Mutational analysis of a nanobody designed against CyaY

The starting design is a 122-residue nanobody (VHH) modelled with all three CDR loops against the β-sheet face of CyaY, an iron-sulfur cluster assembly protein from Paraferrimonas. All structures and binding effects described here are computed, not measured. Residues are numbered sequentially along each chain, without an antibody numbering scheme.

Target sequence: MTDSEFHQVADDFMNRVEHAIDSNELDIDVDRSGNVMTLEFDDGGQLVLNKQEPLHELWLASKLGASHYQYRGDNKDWFDERNQITLDVVLIDMVDKLSGEALDLS

Starting nanobody: QVQLQESGGGLVQAGGSLRLSCAASGTISRLDAMGWYRQAPGKERELVASIIMDVITDYADSVKGRFTISRDNAKNTVYLQMNSLKPEDTAVYYCAVAEEGVELTDDNWAYWGQGTQVTVSS

The predicted pose of the binder on its target:
Amino acid sequence: MTDSEFHQVADDFMNRVEHAIDSNELDIDVDRSGNVMTLEFDDGGQLVLNKQEPLHELWLASKLGASHYQYRGDNKDWFDERNQITLDVVLIDMVDKLSGEALDLS
Amino acid sequence: QVQLQESGGGLVQAGGSLRLSCAASGTISRLDAMGWYRQAPGKERELVASIIMDVITDYADSVKGRFTISRDNAKNTVYLQMNSLKPEDTAVYYCAVAEEGVELTDDNWAYWGQGTQVTVSS
């Protein structure tokens, strides 16, 4: 995977998340600056999604911890090999835990 | 294997300031979370501040507005700036780091420093 390909698939995912938040009219403030996308909730809680170009990874962080995802071209998803789970599933779960809102990434 | 070394503790008068540092050395892989705990005599160790990926910070209510956590990833170092110190801040301060992908609780911090004494006189 080239750096350009990495940014394309990472940005596609971040665009998909932002679109889902807008389309579902969720009460989540979205900020994007450089490699970082921040979701801020009503109570001041945050989820941060960060592009890690040297590793071709997406990193997800909150006050509850951090996890790391590699892109799988065959599945067209971001996968955490350590925990055997996709970023979609984790992000949906974390948005529910931090805000009670249902994020639909389909 | 990671080793943590705290520095910057000492004796200070109430209202004063100290800056603690914690340098991580050894085989350093994915140190996603770094934090500071403190333990006063006869009390349980408590979380003072934590930082994840330079962006997510959390503080104990007793230190909010007075303490600031930060990190320098190039040096694998975490800092705690402590302002407006009070006698009740007197404790041994420990730095800790956590493994990636683990929910942060008091029991799952993987590596701990030896501690540095902070004493705040009235």

In CDR1, R30 forms a salt bridge with target E57, and both R30 and D32 hydrogen-bond to target H68. CDR2 lays I52, M53, V55 and I56 across the sheet around target V48, W59 and A61. In CDR3, E100 rests against target H68 and R82, while G101 and L104 make backbone hydrogen bonds with target A66 and L64, respectively. Each mutant is built on, and compared with, the best design so far, called the current lead. All mutations are in the nanobody.

Mutant 1. I52L, I56E and E99T together are expected to reduce affinity. In the current lead, I52 touches target K63 and G65, I56 lies against target Q46, V48 and A61 through K63, and E99 only grazes target R82. The mutant has no reliable pose, so its contacts are unknown. A charge at the well-packed position 56 is a plausible liability.

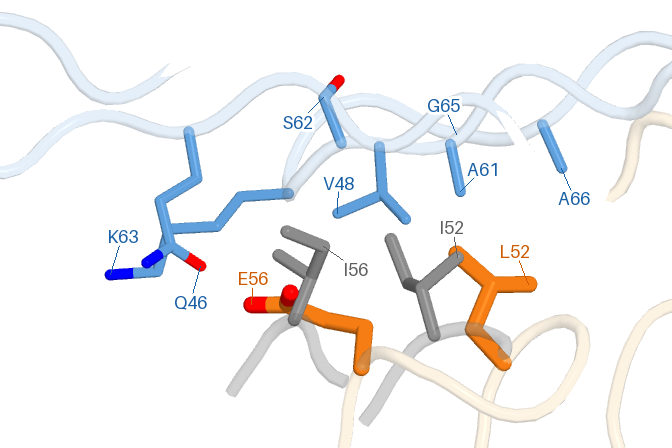
I56E and I52L near target V48, A61, K63 and G65, with old side chains gray, new ones orange and target residues blue. Here and below, any dashes link polar atoms that lie close in one sampled model; the text counts only contacts that most of the models share.

Mutant 2. With M53A and E100W, the design comes out behind in the prediction and cannot be placed with confidence. Alanine probably cannot cover target W59, A61 and A66 as M53 does. Tryptophan removes a negative charge near target D80, but also a potential partner for target R82.

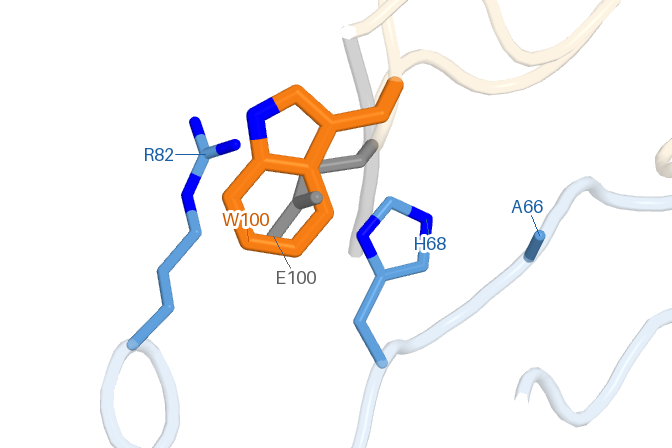
E100W beside target A66, H68 and R82.

Mutant 3. The pair G101S and L104Q is inferior by the score, and its binding mode is uncertain. Both original residues bond to the target through backbone atoms, which the replacements still have. L104 also touches target G65, a contact that polar glutamine may suit less well, although the two mutations cannot be separated.

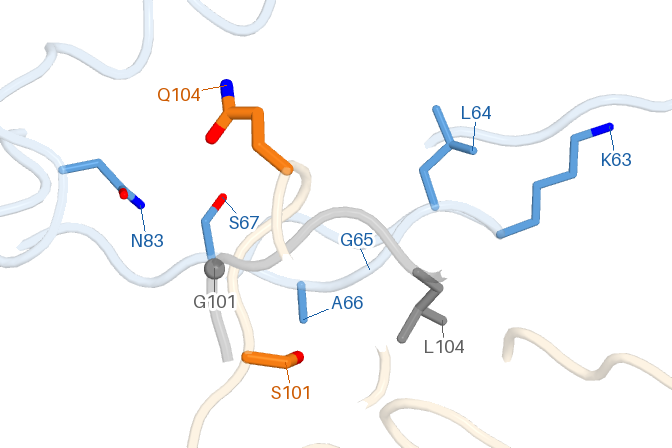
G101S and L104Q along target L64, G65 and A66.

Mutant 4. Combining I52S, I56K and E99Y is expected to reduce affinity, and no dependable complex emerges. Two hydrophobic CDR2 side chains become polar or charged. This may weaken packing on the sheet, and the lysine would sit near the like charge of target K63.

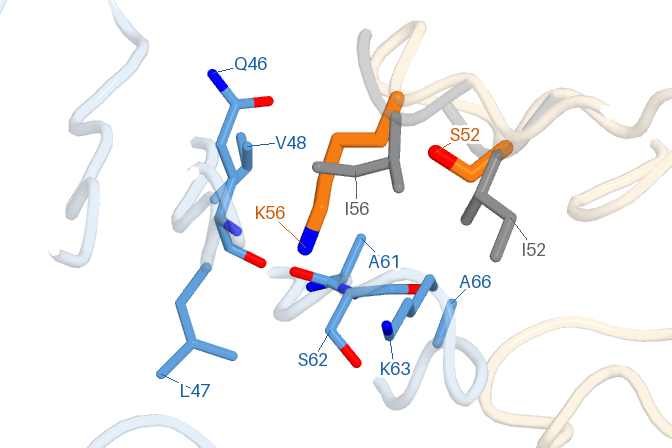
I56K and I52S overlaid on the earlier design's pose, near target V48, A61 and K63.

Mutant 5. I52T, I56V and L104F come out behind in the prediction. Threonine adds a hydroxyl near target K63 and G65, valine shortens the side chain over target V48 and A61, and phenylalanine brings a ring toward target G65. Without a trustworthy pose, the responsible change is unclear.

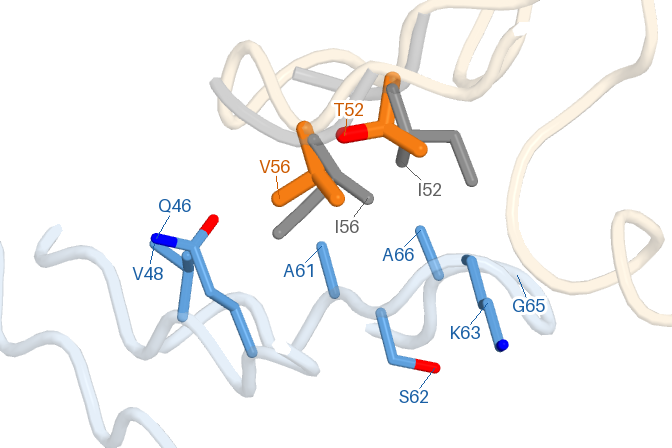
I56V and I52T overlaid on the earlier design's pose, near target V48, A61 and G65.

Mutant 6. R30K with E100W is inferior by the score and docks ambiguously. Lysine keeps the charge that pairs R30 with target E57, but offers fewer hydrogen-bonding options toward target H68. Both mutants containing E100W fall behind, which suggests, without establishing, that tryptophan fits poorly by target H68 and R82.

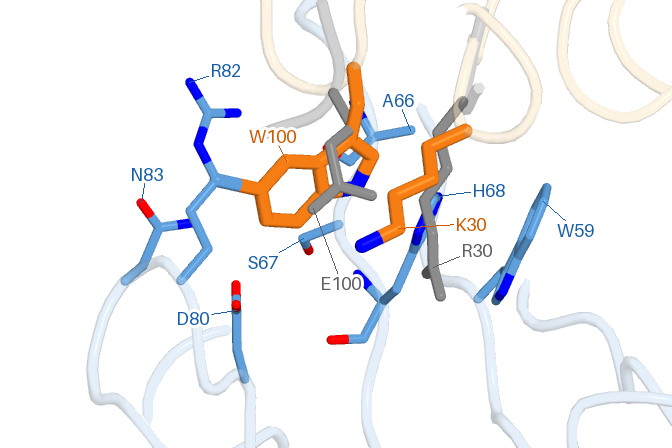
E100W and R30K near target W59, H68, D80 and R82.

Mutant 7. D32L and M53F are jointly expected to reduce affinity, with the orientation left unresolved. Leucine cannot make the hydrogen bond from D32 to target H68. A rigid phenyl ring may also fit less readily than flexible methionine among target W59, A61 and A66.

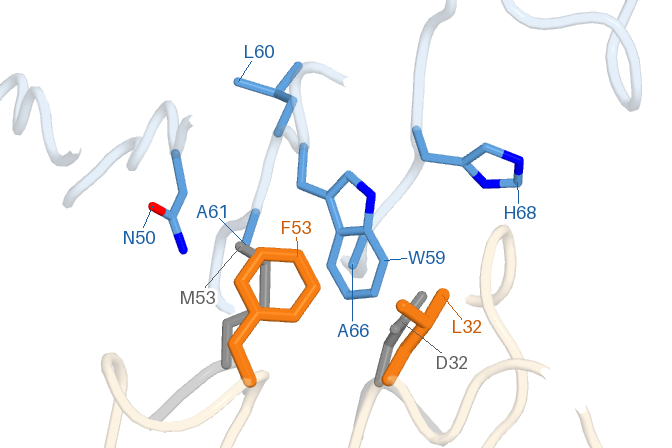
M53F and D32L near target W59, A61, A66 and H68.

Mutant 8. The design carrying E99A and L104G comes out behind in the prediction and lacks a convincing pose. E99 has little contact to lose, though its charge lies near target R82. Glycine removes the side chain touching target G65 and may loosen the backbone that bonds to target L64.

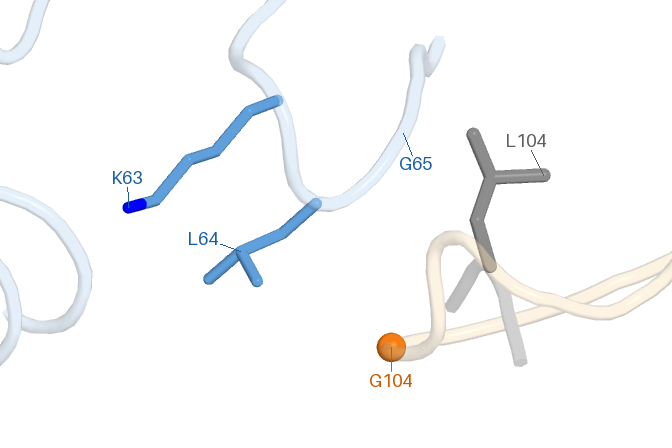
L104G overlaid on the earlier design's pose, beside target K63, L64 and G65.

Mutant 9. I52N plus I56W is inferior by the score. The model offers no firm placement, but asparagine puts a polar amide where isoleucine packs by target K63 and G65, and tryptophan may be too bulky for the site over target V48 and A61.

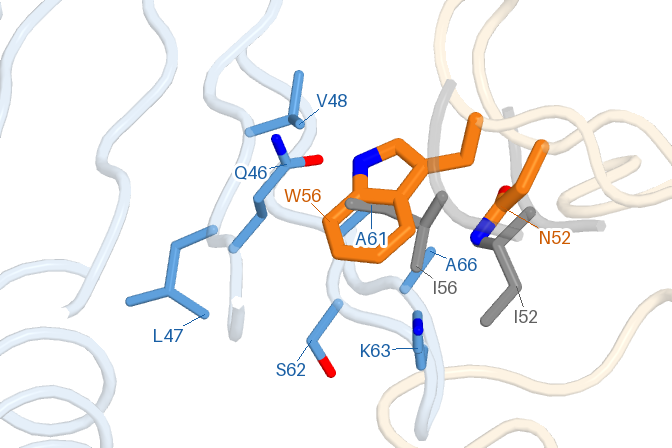
I56W and I52N near target Q46, V48, A61 and K63.

Mutant 10. G101T alone is expected to enhance affinity greatly. T101 keeps the backbone hydrogen bond to target A66, and the gains appear in its neighbors: E100 now touches target S67 and hydrogen-bonds to target N83, while V102 reaches target V90. Contacts from I52 to target K63 and from V55 to target V48 are lost. Threonine favors an extended backbone and may steady CDR3 along the target strand, where glycine leaves it flexible. This mutant becomes the current lead.

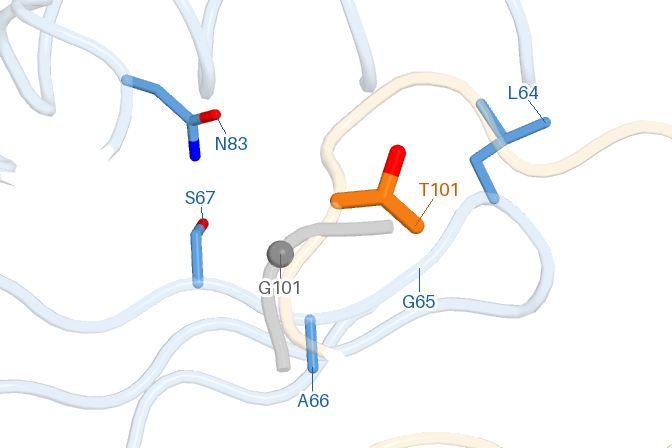
G101T beside target G65, A66, S67 and N83.

Mutant 11. I56S, E99Y and L104E come out far behind in the prediction, with no credible bound arrangement. In the current lead, I56 covers target Q46, V48, A61 and S62, E99 now forms a salt bridge with target R82, and L104 packs against target L64. The mutations remove that charge pair and make two hydrophobic contact residues polar, so any of them could contribute.

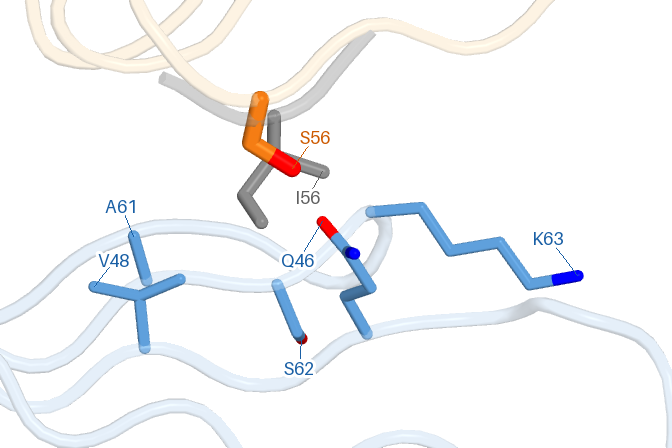
I56S overlaid on the earlier design's pose, near target Q46, V48, A61 and S62.

Mutant 12. The combination of I52V, V102L and D106L is superior by the score. V52 keeps the contact that I52 has with target A66 and adds target A61. The longer L102 retains target V90 and also reaches target N83, and I56 regains target K63. Position 106 makes no consistent contact as either residue. Closer nonpolar packing is the likely benefit, though no single mutation can be credited. All three are carried forward in the current lead.

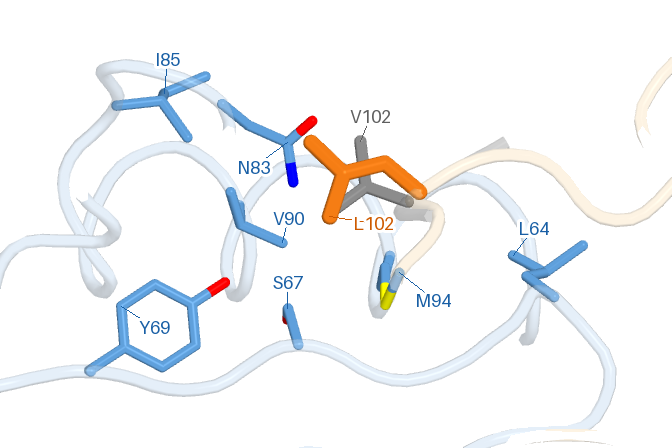
V102L among target S67, N83, I85, V90 and M94.

Mutant 13. V52Q is expected to reduce affinity sharply. Glutamine gives up target A61 and A66 and touches only target G65. CDR3 suffers too, as E103 loses a backbone hydrogen bond to target L64 and L104 no longer packs against that residue. A long polar side chain here appears to unsettle both loops.

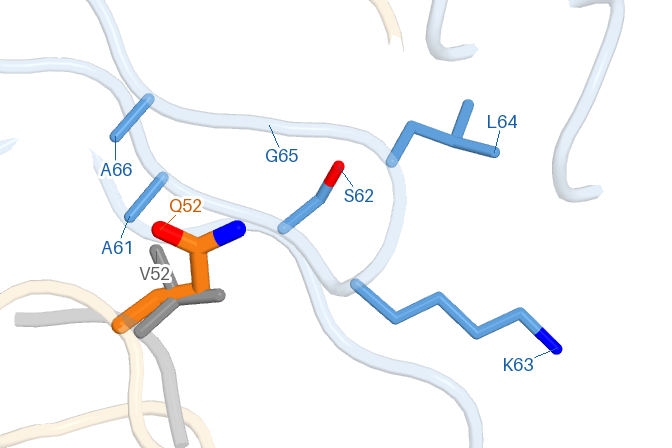
V52Q near target A61, L64, G65 and A66.

Mutant 14. L102R is inferior by the score. Arginine keeps target V90 and exchanges target N83 for S67 and M94, while V52 loses target A61. Despite its reach, it gains no salt bridge, and its charge is probably costly against the nonpolar V90 and M94 of the target helix.

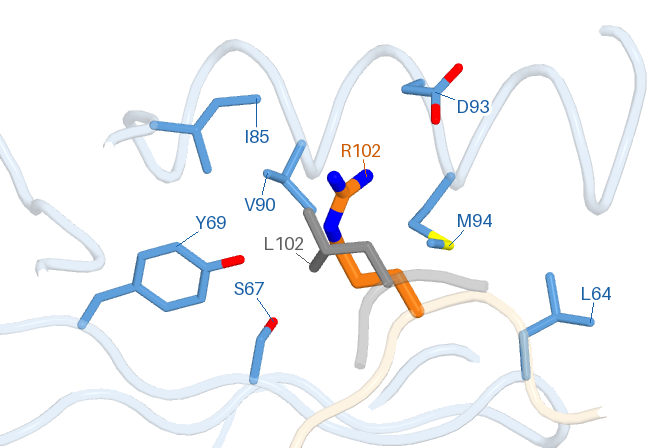
L102R near target S67, V90, D93 and M94.

Mutant 15. V55Y comes out about level in the prediction. Valine only brushes target A61, whereas tyrosine rests on target V48. However, V52 loses target A61 and I56 loses target Q46, so the changes seem to cancel. The current lead keeps V55.

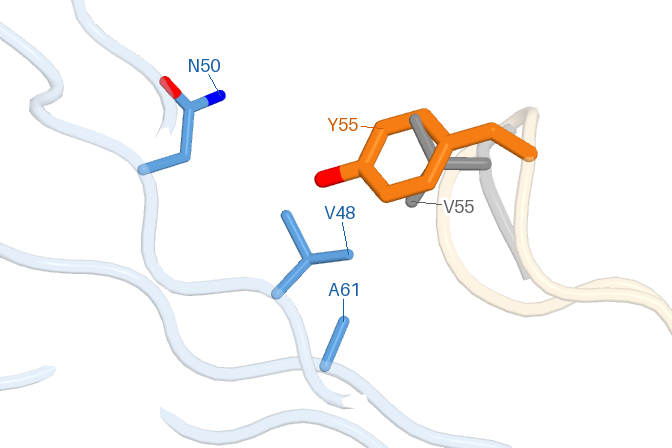
V55Y near target V48, N50 and A61.

Mutant 16. R30L together with I56V is expected to enhance affinity. L30 trades the arginine's salt bridge to target E57 and hydrogen bond to target H68 for packing on target W59. Neighboring L31 now contacts target W59, A66 and H68, while D32 lets go of A66 and H68. V56 keeps target V48, A61 and S62 but loses Q46 and K63. CDR1 thus shifts from polar to hydrophobic contacts, which may explain the gain, although neither mutation is tested alone. Both are retained.

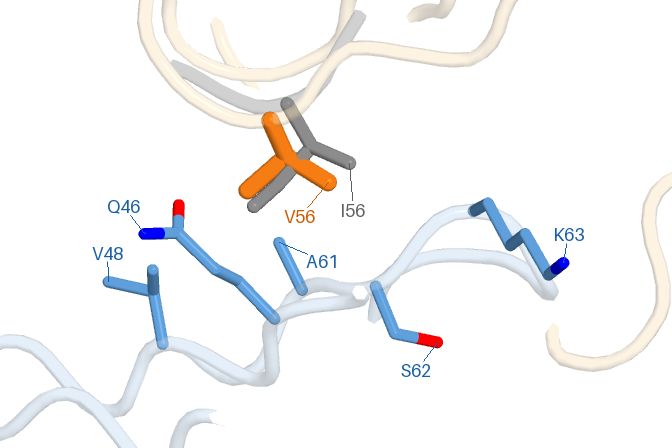
I56V near target Q46, V48, A61, S62 and K63.

Mutant 16 is the best design overall. It carries R30L, I52V, I56V, G101T, V102L and D106L, has a confidently modelled interface, and is far superior to the starting design by the score.

Final nanobody: QVQLQESGGGLVQAGGSLRLSCAASGTISLLDAMGWYRQAPGKERELVASIVMDVVTDYADSVKGRFTISRDNAKNTVYLQMNSLKPEDTAVYYCAVAEETLELTLDNWAYWGQGTQVTVSS

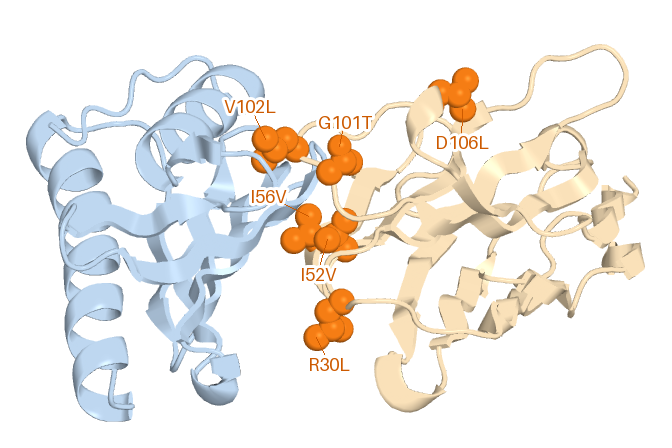
The final complex, with the target pale blue, the nanobody pale orange and side chains that differ from the start shown as orange spheres.

Against this target, the predictions favor hydrophobic cover for the sheet and backbone pairing along its edge. Nanobody L30 and L31 cover target W59, while V52, M53 and V56 gather around target A61, with compact aliphatic side chains favored at 52 and 56. In CDR3, T101 and L104 hydrogen-bond to the backbone of target A66 and L64, and threonine in place of glycine at 101 is the one gain traced to a single mutation. Position 102 favors leucine against target V90. E100 supplies the main polar anchor, with a salt bridge to target R82 and hydrogen bonds to target H68. Position 55 tolerates either valine or tyrosine.

The predictions most clearly disfavor glutamine at 52 and arginine at 102. Charged, polar or bulky residues at 56, tryptophan at 100, and replacements of M53 or L104 also fare poorly, but only in combinations with uncertain poses, so these cautions are tentative.